Scientist: The target is a bacterial BrnT family toxin: MIENGYIDFEWDECKAAINAEKHGVSFEAAADAFSDPYARVVPNGKHSDYEERFFLIGMDLESRVLTVCHCERRGGSTIRIISARKSTRTEEREYWRYRNE

The starting minibinder is: NLEGMSAEAKAAYYRTQVRIAIYQANKLIEAAMKAGSEDAKEEIRRIIEEFSERIKRYIQEWLNQ

Predicted structure:
């Protein structure tokens, strides 16, 4: 086990407030979903000419399955949270399928 | 599916997967140690085995890209 397993999470506070208003999901809850041992990371597929973005599909501490858009910063030591929402029915079904394997 | 991703993007994907796996294992180990149950040592051994295999798989997948 490596002692340096901590992740620094960062985000724009204005975007966090907008996201909470729009989706009902705080970025604190989104960060908690990264602790879910059954969370999966998938490519975003939608990006243009800047940083690679990925989706994490994982359960927060209130047992909601979330889809969290994020990217890495500082060579991977920091995860920047870009947006978060409750997963769609299809995404949630895939999460439970993987978890129950 | 990583099809169409640059080598840099693939490296970022796998680096993120490995870092998250280590983070998750550390959180589970911390919880097991804090709980102090008589099964804590066996639980920690299982966590280490599980996440070691995940990390090995991610690295092998990256090497096969």
């Amino acid at each position: 086990m490596i002692e340096n397993g901590y992740i620094d999470f960062e985000w724009d506070e204005c975007k966090a407030a907008i996201n909470a208003e729009k989706h009902g999901v705080s970025f604190e809850a989104a960060a908690d979903a990264f602790s879910d041992p059954y969370a999966r990371v998938v490519p975003n597929g939608k990006h243009s000419d800047y940083e690679e973005r990925f989706f994490l599909i994982g359960m927060d501490l209130e047992s909601r399955v979330l889809t969290v858009c994020h990217c890495e910063r500082r060579g991977g030591s920091t995860i920047r949270i870009i947006s978060a929402r409750k997963s769609t029915r299809t995404e949630e079904r895939e999460y439970w399928r993987y978890r129950n394997e | 599916n990583l099809e169409g991703m640059s080598a840099e993007a693939k490296a970022a994907y796998y680096r993120t997967q490995v870092r998250i796996a280590i983070y998750q294992a550390n959180k589970l180990i911390e919880a097991a140690m804090k709980a102090g149950s008589e099964d804590a040592k066996e639980e920690i051994r299982r966590i280490i085995e599980e996440f070691s295999e995940r990390i090995k798989r991610y690295i092998q997948e990256w090497l096969n890209q």

All structures and binding outcomes here are computed, not measured.

What happens with binder substitutions glutamine 24 to tryptophan, alanine 25 to glutamine and lysine 27 to arginine?

Colleague: Gln24 hydrogen-bonds to the target backbone at Phe34 and Asp36, Lys27 grazes target Ser35, and Ala25 makes no lasting contact. The modelled interface deteriorates sharply, with no reliable placement of the binder. Tryptophan may be too bulky for glutamine's polar niche, but its effect isn't isolated.

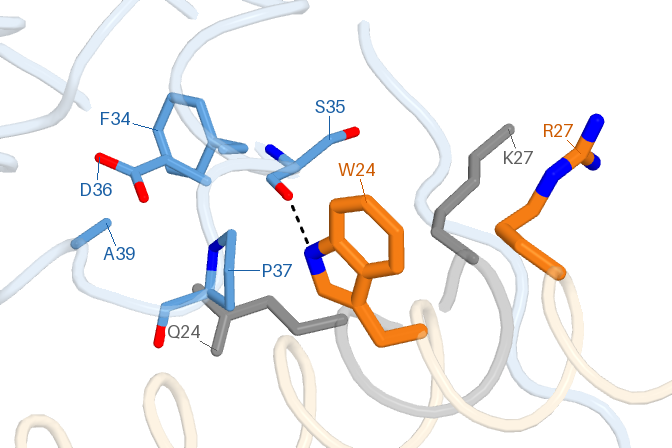
Glutamine 24 to tryptophan and lysine 27 to arginine, old side chains gray and new orange, with target Phe34, Ser35 and Asp36 in blue. Dashes in these pictures mark polar contacts in a single prediction; a bond that most other predictions lack is treated as absent in the text.

Scientist: And isoleucine 20 to valine?

Colleague: Ile20, on the first helix, rests against target Phe34 and Ile79. The modelled interface improves, making this the baseline. Valine keeps only Phe34, but binder Thr16 and Gln17 gain contacts with target Val41, and binder Phe51 with target Pro37. A smaller hydrophobic side chain may let the helix settle better.

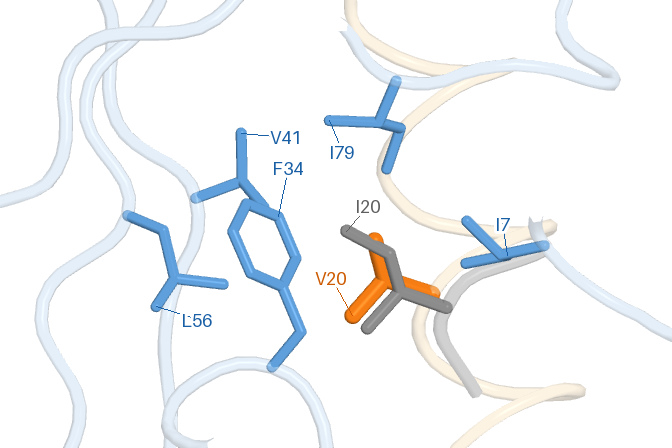
Isoleucine 20 to valine, with target Phe34, Val41 and Ile79.

Scientist: What about threonine 16 to isoleucine?

Colleague: Thr16 touches target Val41. The score is essentially unchanged, so threonine stays. Isoleucine also reaches target Phe54 and Glu72, without evident benefit.

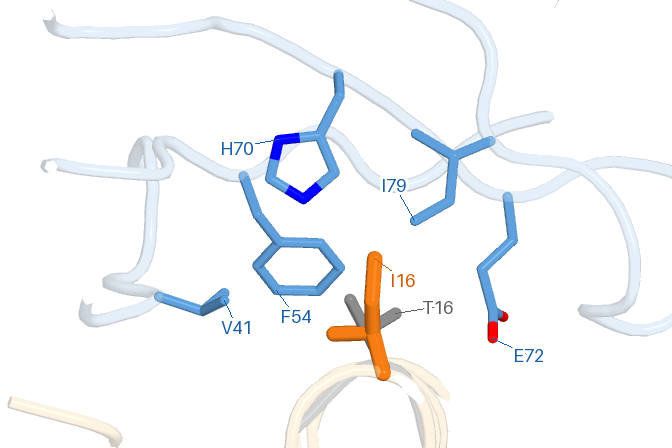
Threonine 16 to isoleucine, with target Val41, Phe54 and Glu72.

Scientist: Arginine 54 to threonine, on the second helix?

Colleague: Arg54 hydrogen-bonds to the backbone of target Pro37. This variant is far inferior by the score. Threonine loses contact, and binder Leu28 and Phe51 also leave Pro37, suggesting that arginine's long reach secures this whole patch.

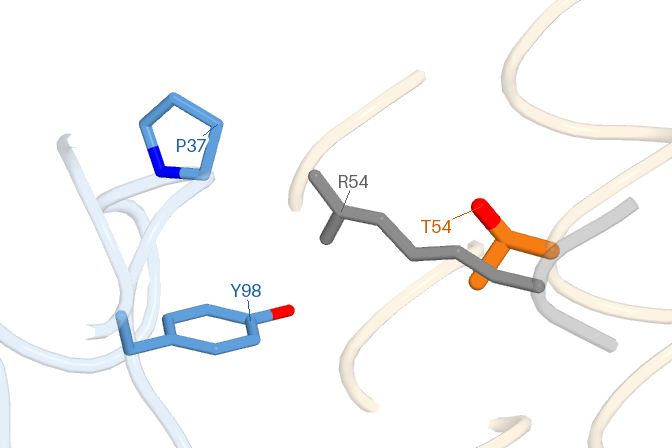
Arginine 54 to threonine, with target Pro37 and Tyr98.

Scientist: Tyrosine 13 to arginine, asparagine 26 to arginine and arginine 54 to tyrosine?

Colleague: Tyr13 bonds to the target's Val41 backbone and lies against its Val42, Pro43 and Phe54. Asn26 skims target Tyr6, and Arg54 holds Pro37. The combination is predicted to destabilize the complex severely. No dependable pose emerges, plausibly because aromatic packing and backbone bonding are disrupted together.

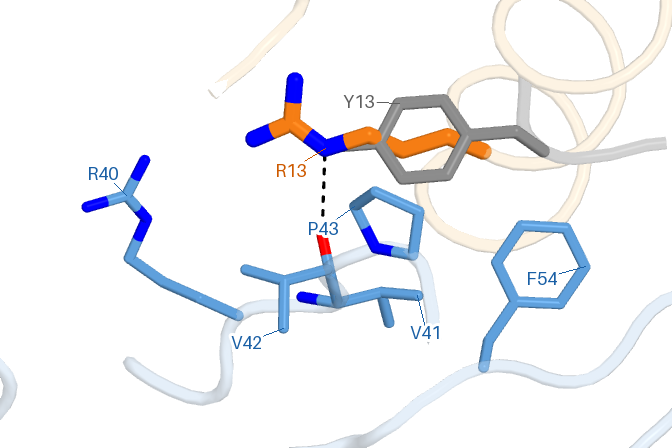
Tyrosine 13 to arginine, with target Val41, Val42, Pro43 and Phe54.

Scientist: How does arginine 15 to leucine fare?

Colleague: Arg15 forms a salt bridge with target Glu72. The modelled interface deteriorates. Uncharged leucine hardly reaches Glu72, and although binder Thr16 and Arg19 engage it instead, they apparently don't compensate.

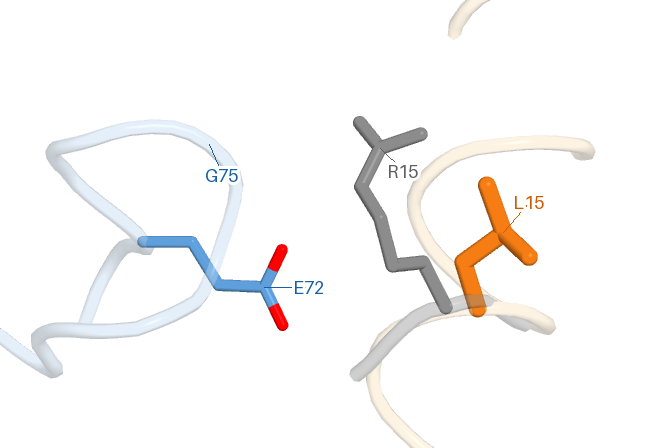
Arginine 15 to leucine, with target Glu72 and Gly75.

Scientist: Glutamine 17 to lysine with asparagine 26 to lysine?

Colleague: Gln17 bonds to the target's Val41 backbone, while Asn26 only brushes its Tyr6. The pair is superior by the score and joins the baseline. Lys17 keeps the bond, and Lys26 lies against Tyr6 and bonds to the target's Asn4 backbone. Binder Tyr23 and Gln24 also gain hydrogen bonds. These additions may help, though neither lysine can be credited alone.

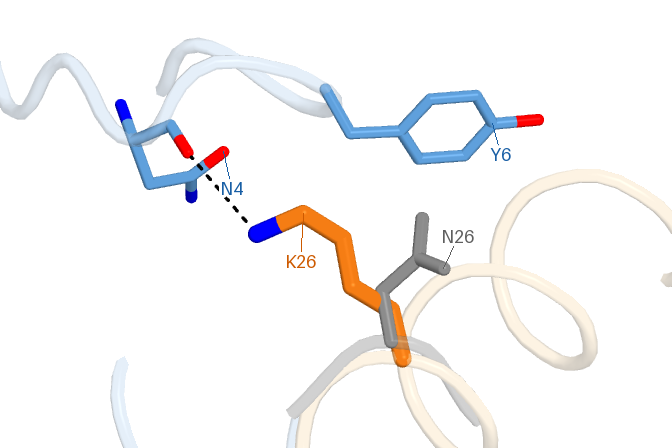
Asparagine 26 to lysine, with target Asn4 and Tyr6.

Scientist: Lysine 34 to alanine?

Colleague: Binder Lys34 has no persistent partner on the target. The score holds level, and lysine stays. Alanine makes no contact either, which probably explains the indifference.

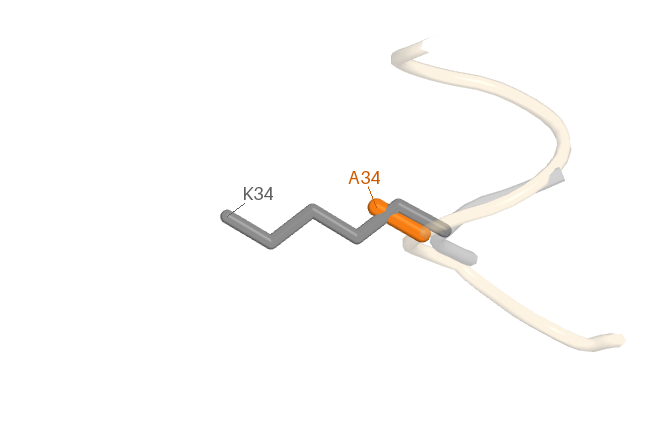
Lysine 34 to alanine, with no target residue near enough to draw.

Scientist: Alanine 12 to phenylalanine and arginine 19 to serine?

Colleague: Ala12 touches target Phe54, and Arg19 bonds to the target backbone at Tyr6 and Gly76. This is predicted to destabilize the complex. Phenylalanine adds contact with target Glu52, but short serine loses those bonds, which may outweigh the gain.

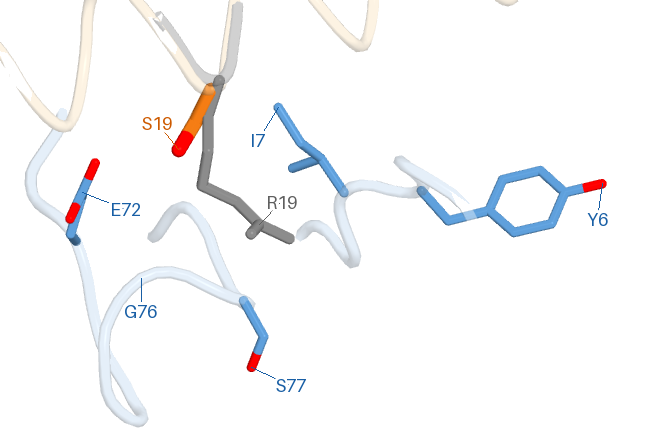
Arginine 19 to serine, with target Tyr6, Gly76 and Ser77.

Scientist: Threonine 16 to isoleucine, glutamate 43 to glutamine and phenylalanine 51 to tyrosine?

Colleague: Thr16 meets target Val41, Phe51 meets target Pro37, and Glu43 is outside the interface. The variant is inferior by the score. Ile16 broadens its contacts, but Tyr51 scarcely touches Pro37 and binder Lys17 loses its backbone bond. Since isoleucine alone is neutral on the earlier baseline, tyrosine's added hydroxyl is a reasonable suspect.

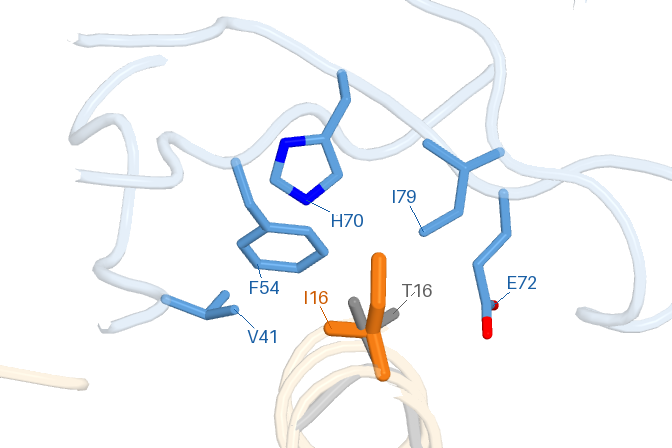
Threonine 16 to isoleucine, near target Val41, Phe54 and Glu72.

Scientist: What of alanine 9 to leucine, tyrosine 23 to phenylalanine and lysine 26 to alanine?

Colleague: Ala9 touches target Glu52. Tyr23 sits among target Tyr6, Ile7, Phe9 and Phe34 and, like Lys26, bonds to target Asn4. The modelled interface deteriorates. Leucine adds packing and phenylalanine keeps the hydrophobic contacts, but Ala26 disengages and the bonds to Asn4 vanish, possibly accounting for the decline.

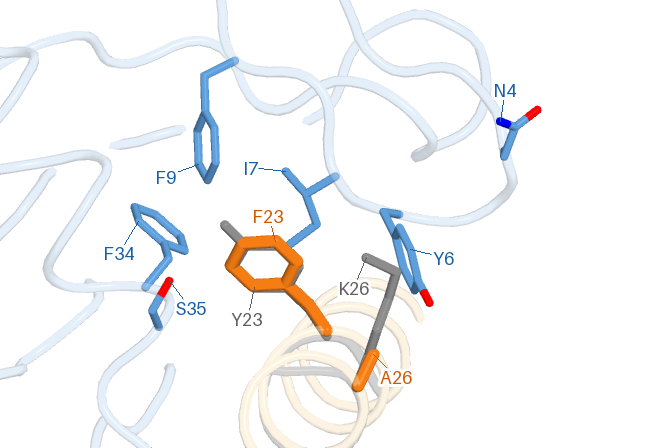
Tyrosine 23 to phenylalanine and lysine 26 to alanine, with target Asn4, Tyr6, Phe9 and Phe34.

Scientist: Threonine 16 to isoleucine with glutamate 38 to lysine?

Colleague: Thr16 rests on target Val41, while Glu38, in the binder's loop, has no steady target contact. The score barely moves, so neither is kept. Lys38 stays unengaged, and isoleucine's wider packing, now including target His70, is perhaps offset by losses such as binder Lys17's backbone bond.

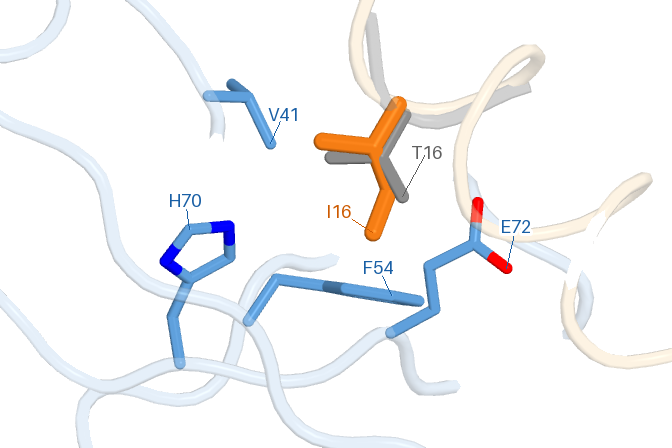
Threonine 16 to isoleucine, with target Val41, Phe54, His70 and Glu72.

Scientist: Arginine 19 to proline, glutamine 24 to methionine and lysine 27 to histidine?

Colleague: Arg19 bonds to the target backbone at Tyr6 and Gly76, and Gln24 at Asp36 and Ala39. Lys27 leans on target Ser35. The variant is predicted to destabilize the complex greatly, and its placement is uncertain. Proline may distort the helix, and methionine's side chain cannot donate glutamine's hydrogen bonds.

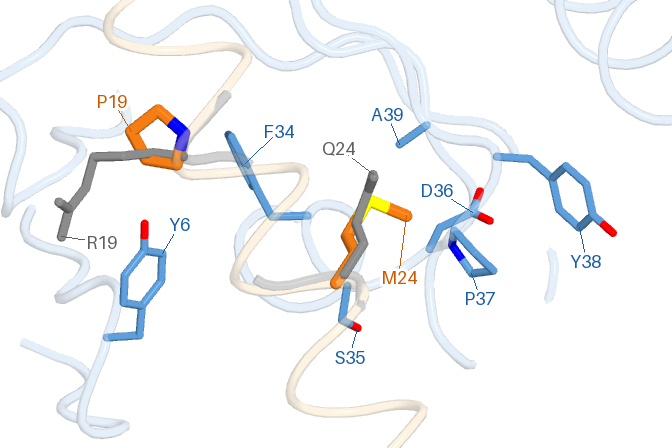
Glutamine 24 to methionine and arginine 19 to proline, overlaid on the earlier design's pose, with target Tyr6, Asp36 and Ala39.

Scientist: Asparagine 1 to serine, isoleucine 55 to valine and leucine 63 to lysine?

Colleague: Asn1 grazes target Pro43, and the other two make no lasting target contact. The modelled interface improves, and all three enter the baseline. The new residues are just as peripheral. Binder Ala12 gains target Glu72, while binder Arg19 and Tyr23 lose contacts with target Tyr6 and Asn4, respectively. The contacts don't explain this result.

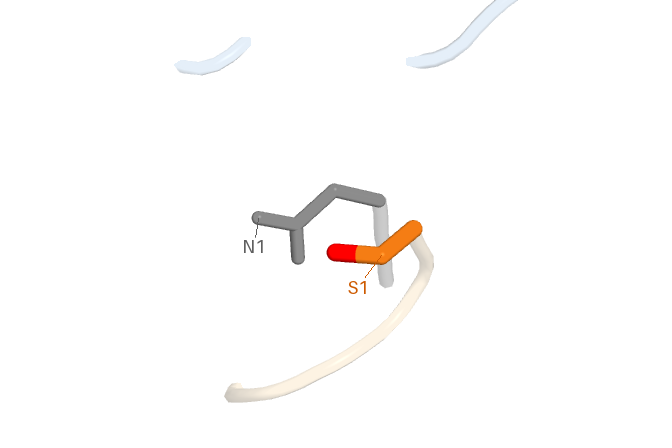
Asparagine 1 to serine, with no target residue near enough to draw.

Scientist: Alanine 9 to lysine and arginine 19 to methionine?

Colleague: Ala9 touches target Glu52, and Arg19 bonds to the target's Gly76 backbone. By the score, this variant is inferior. Lysine adds target Phe54, but methionine makes only glancing contact. Taken with the serine variant, this suggests position 19 needs hydrogen-bond donors as well as length, though neither variant isolates it.

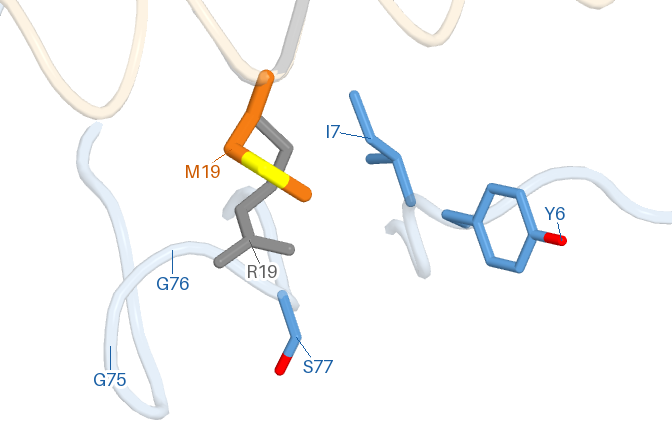
Arginine 19 to methionine, with target Ile7, Gly76 and Ser77.

Scientist: Leucine 2 to glutamine, arginine 15 to leucine and glutamate 30 to aspartate?

Colleague: Leu2 covers target Pro43, Arg15 pairs with target Glu72, and Glu30 has no steady partner. The modelled interface deteriorates drastically, leaving no trustworthy pose. Leucine 15 alone costs less on an earlier baseline, so the other substitutions may compound the lost salt bridge.

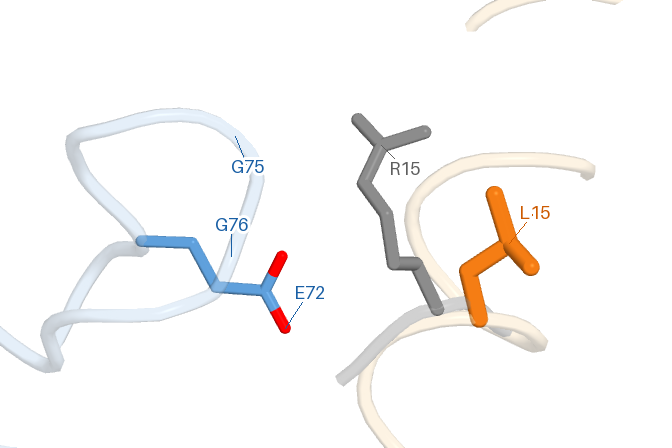
Arginine 15 to leucine, with target Glu72, Gly75 and Gly76.

Scientist: And reverting lysine 26 to asparagine and valine 55 to isoleucine?

Colleague: Lys26 lies against target Gly5 and Tyr6, while Val55 is off the interface. The result is comparable by the score, and the baseline stands. Asn26 bonds to the Gly5 backbone, perhaps replacing lysine's packing, and Ile55 remains unengaged.

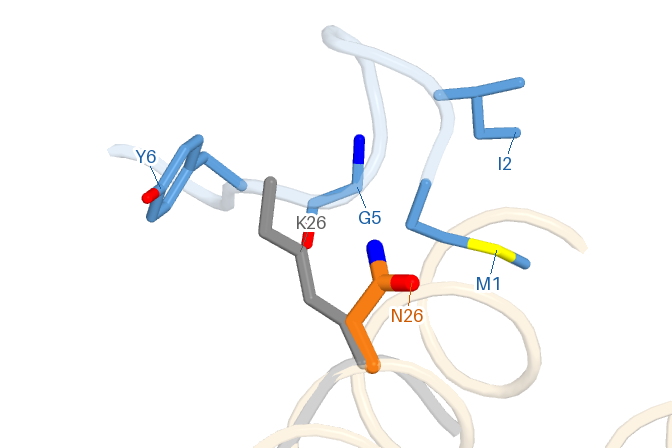
Lysine 26 to asparagine, with target Gly5 and Tyr6.

Scientist: Tyrosine 23 to glutamine and phenylalanine 51 to tyrosine?

Colleague: Tyr23 nestles against target Ile7, Phe9, Phe34 and Ser35, and Phe51 against target Pro37. The pair is predicted to destabilize the complex strongly. Gln23 bonds to Ser35 and the Ile7 backbone, and Tyr51 to the Pro37 backbone, but position 23 loses Phe9 and Phe34. New hydrogen bonds seemingly cannot replace that aromatic packing, although Tyr51 may share the blame.

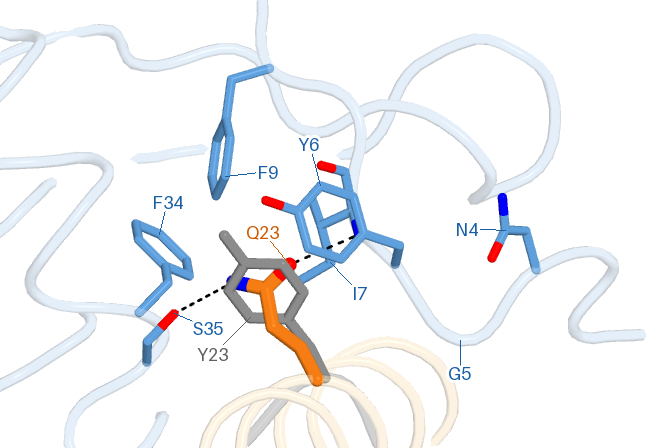
Tyrosine 23 to glutamine, with target Ile7, Phe9, Phe34 and Ser35.

Scientist: Which design is best overall?

Colleague: The one carrying Ser1, Lys17, Val20, Lys26, Val55 and Lys63. It is far superior to the start by the score, with a confidently predicted interface: SLEGMSAEAKAAYYRTKVRVAIYQAKKLIEAAMKAGSEDAKEEIRRIIEEFSERVKRYIQEWKNQ

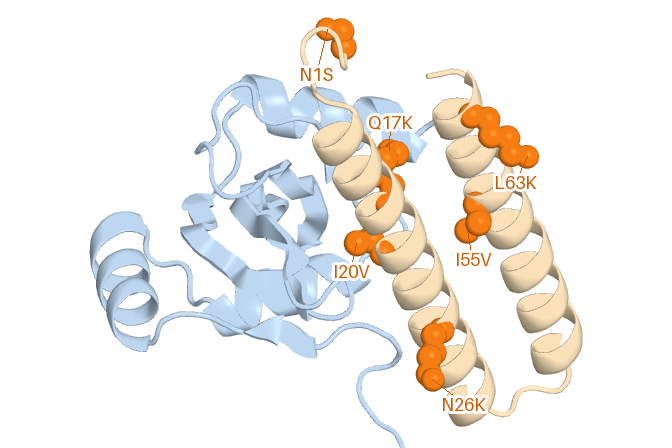
The final complex, target pale blue and binder pale orange, with side chains that differ from the start as orange spheres.

Scientist: What does this target want from a binder?

Colleague: The predictions favor a helix with aromatic residues at 13, against target Val41 to Pro43 and Phe54, and at 23, against target Phe9 and Phe34. Between them, valine suits position 20 better than isoleucine. They also favor long polar side chains: Arg15 for target Glu72, and Arg19, Gln24 and Arg54 for the target backbone at Gly76, Asp36 and Pro37, respectively, with binder Phe51 also covering Pro37. Positions 15, 20 and 54 have support from single substitutions, while the rest are inferred from combinations.

The predictions argue against replacing those arginines with short or nonpolar residues, trading the aromatic rings for polar side chains, or putting proline in the helix. Extra packing at binder position 16 brings no predicted gain.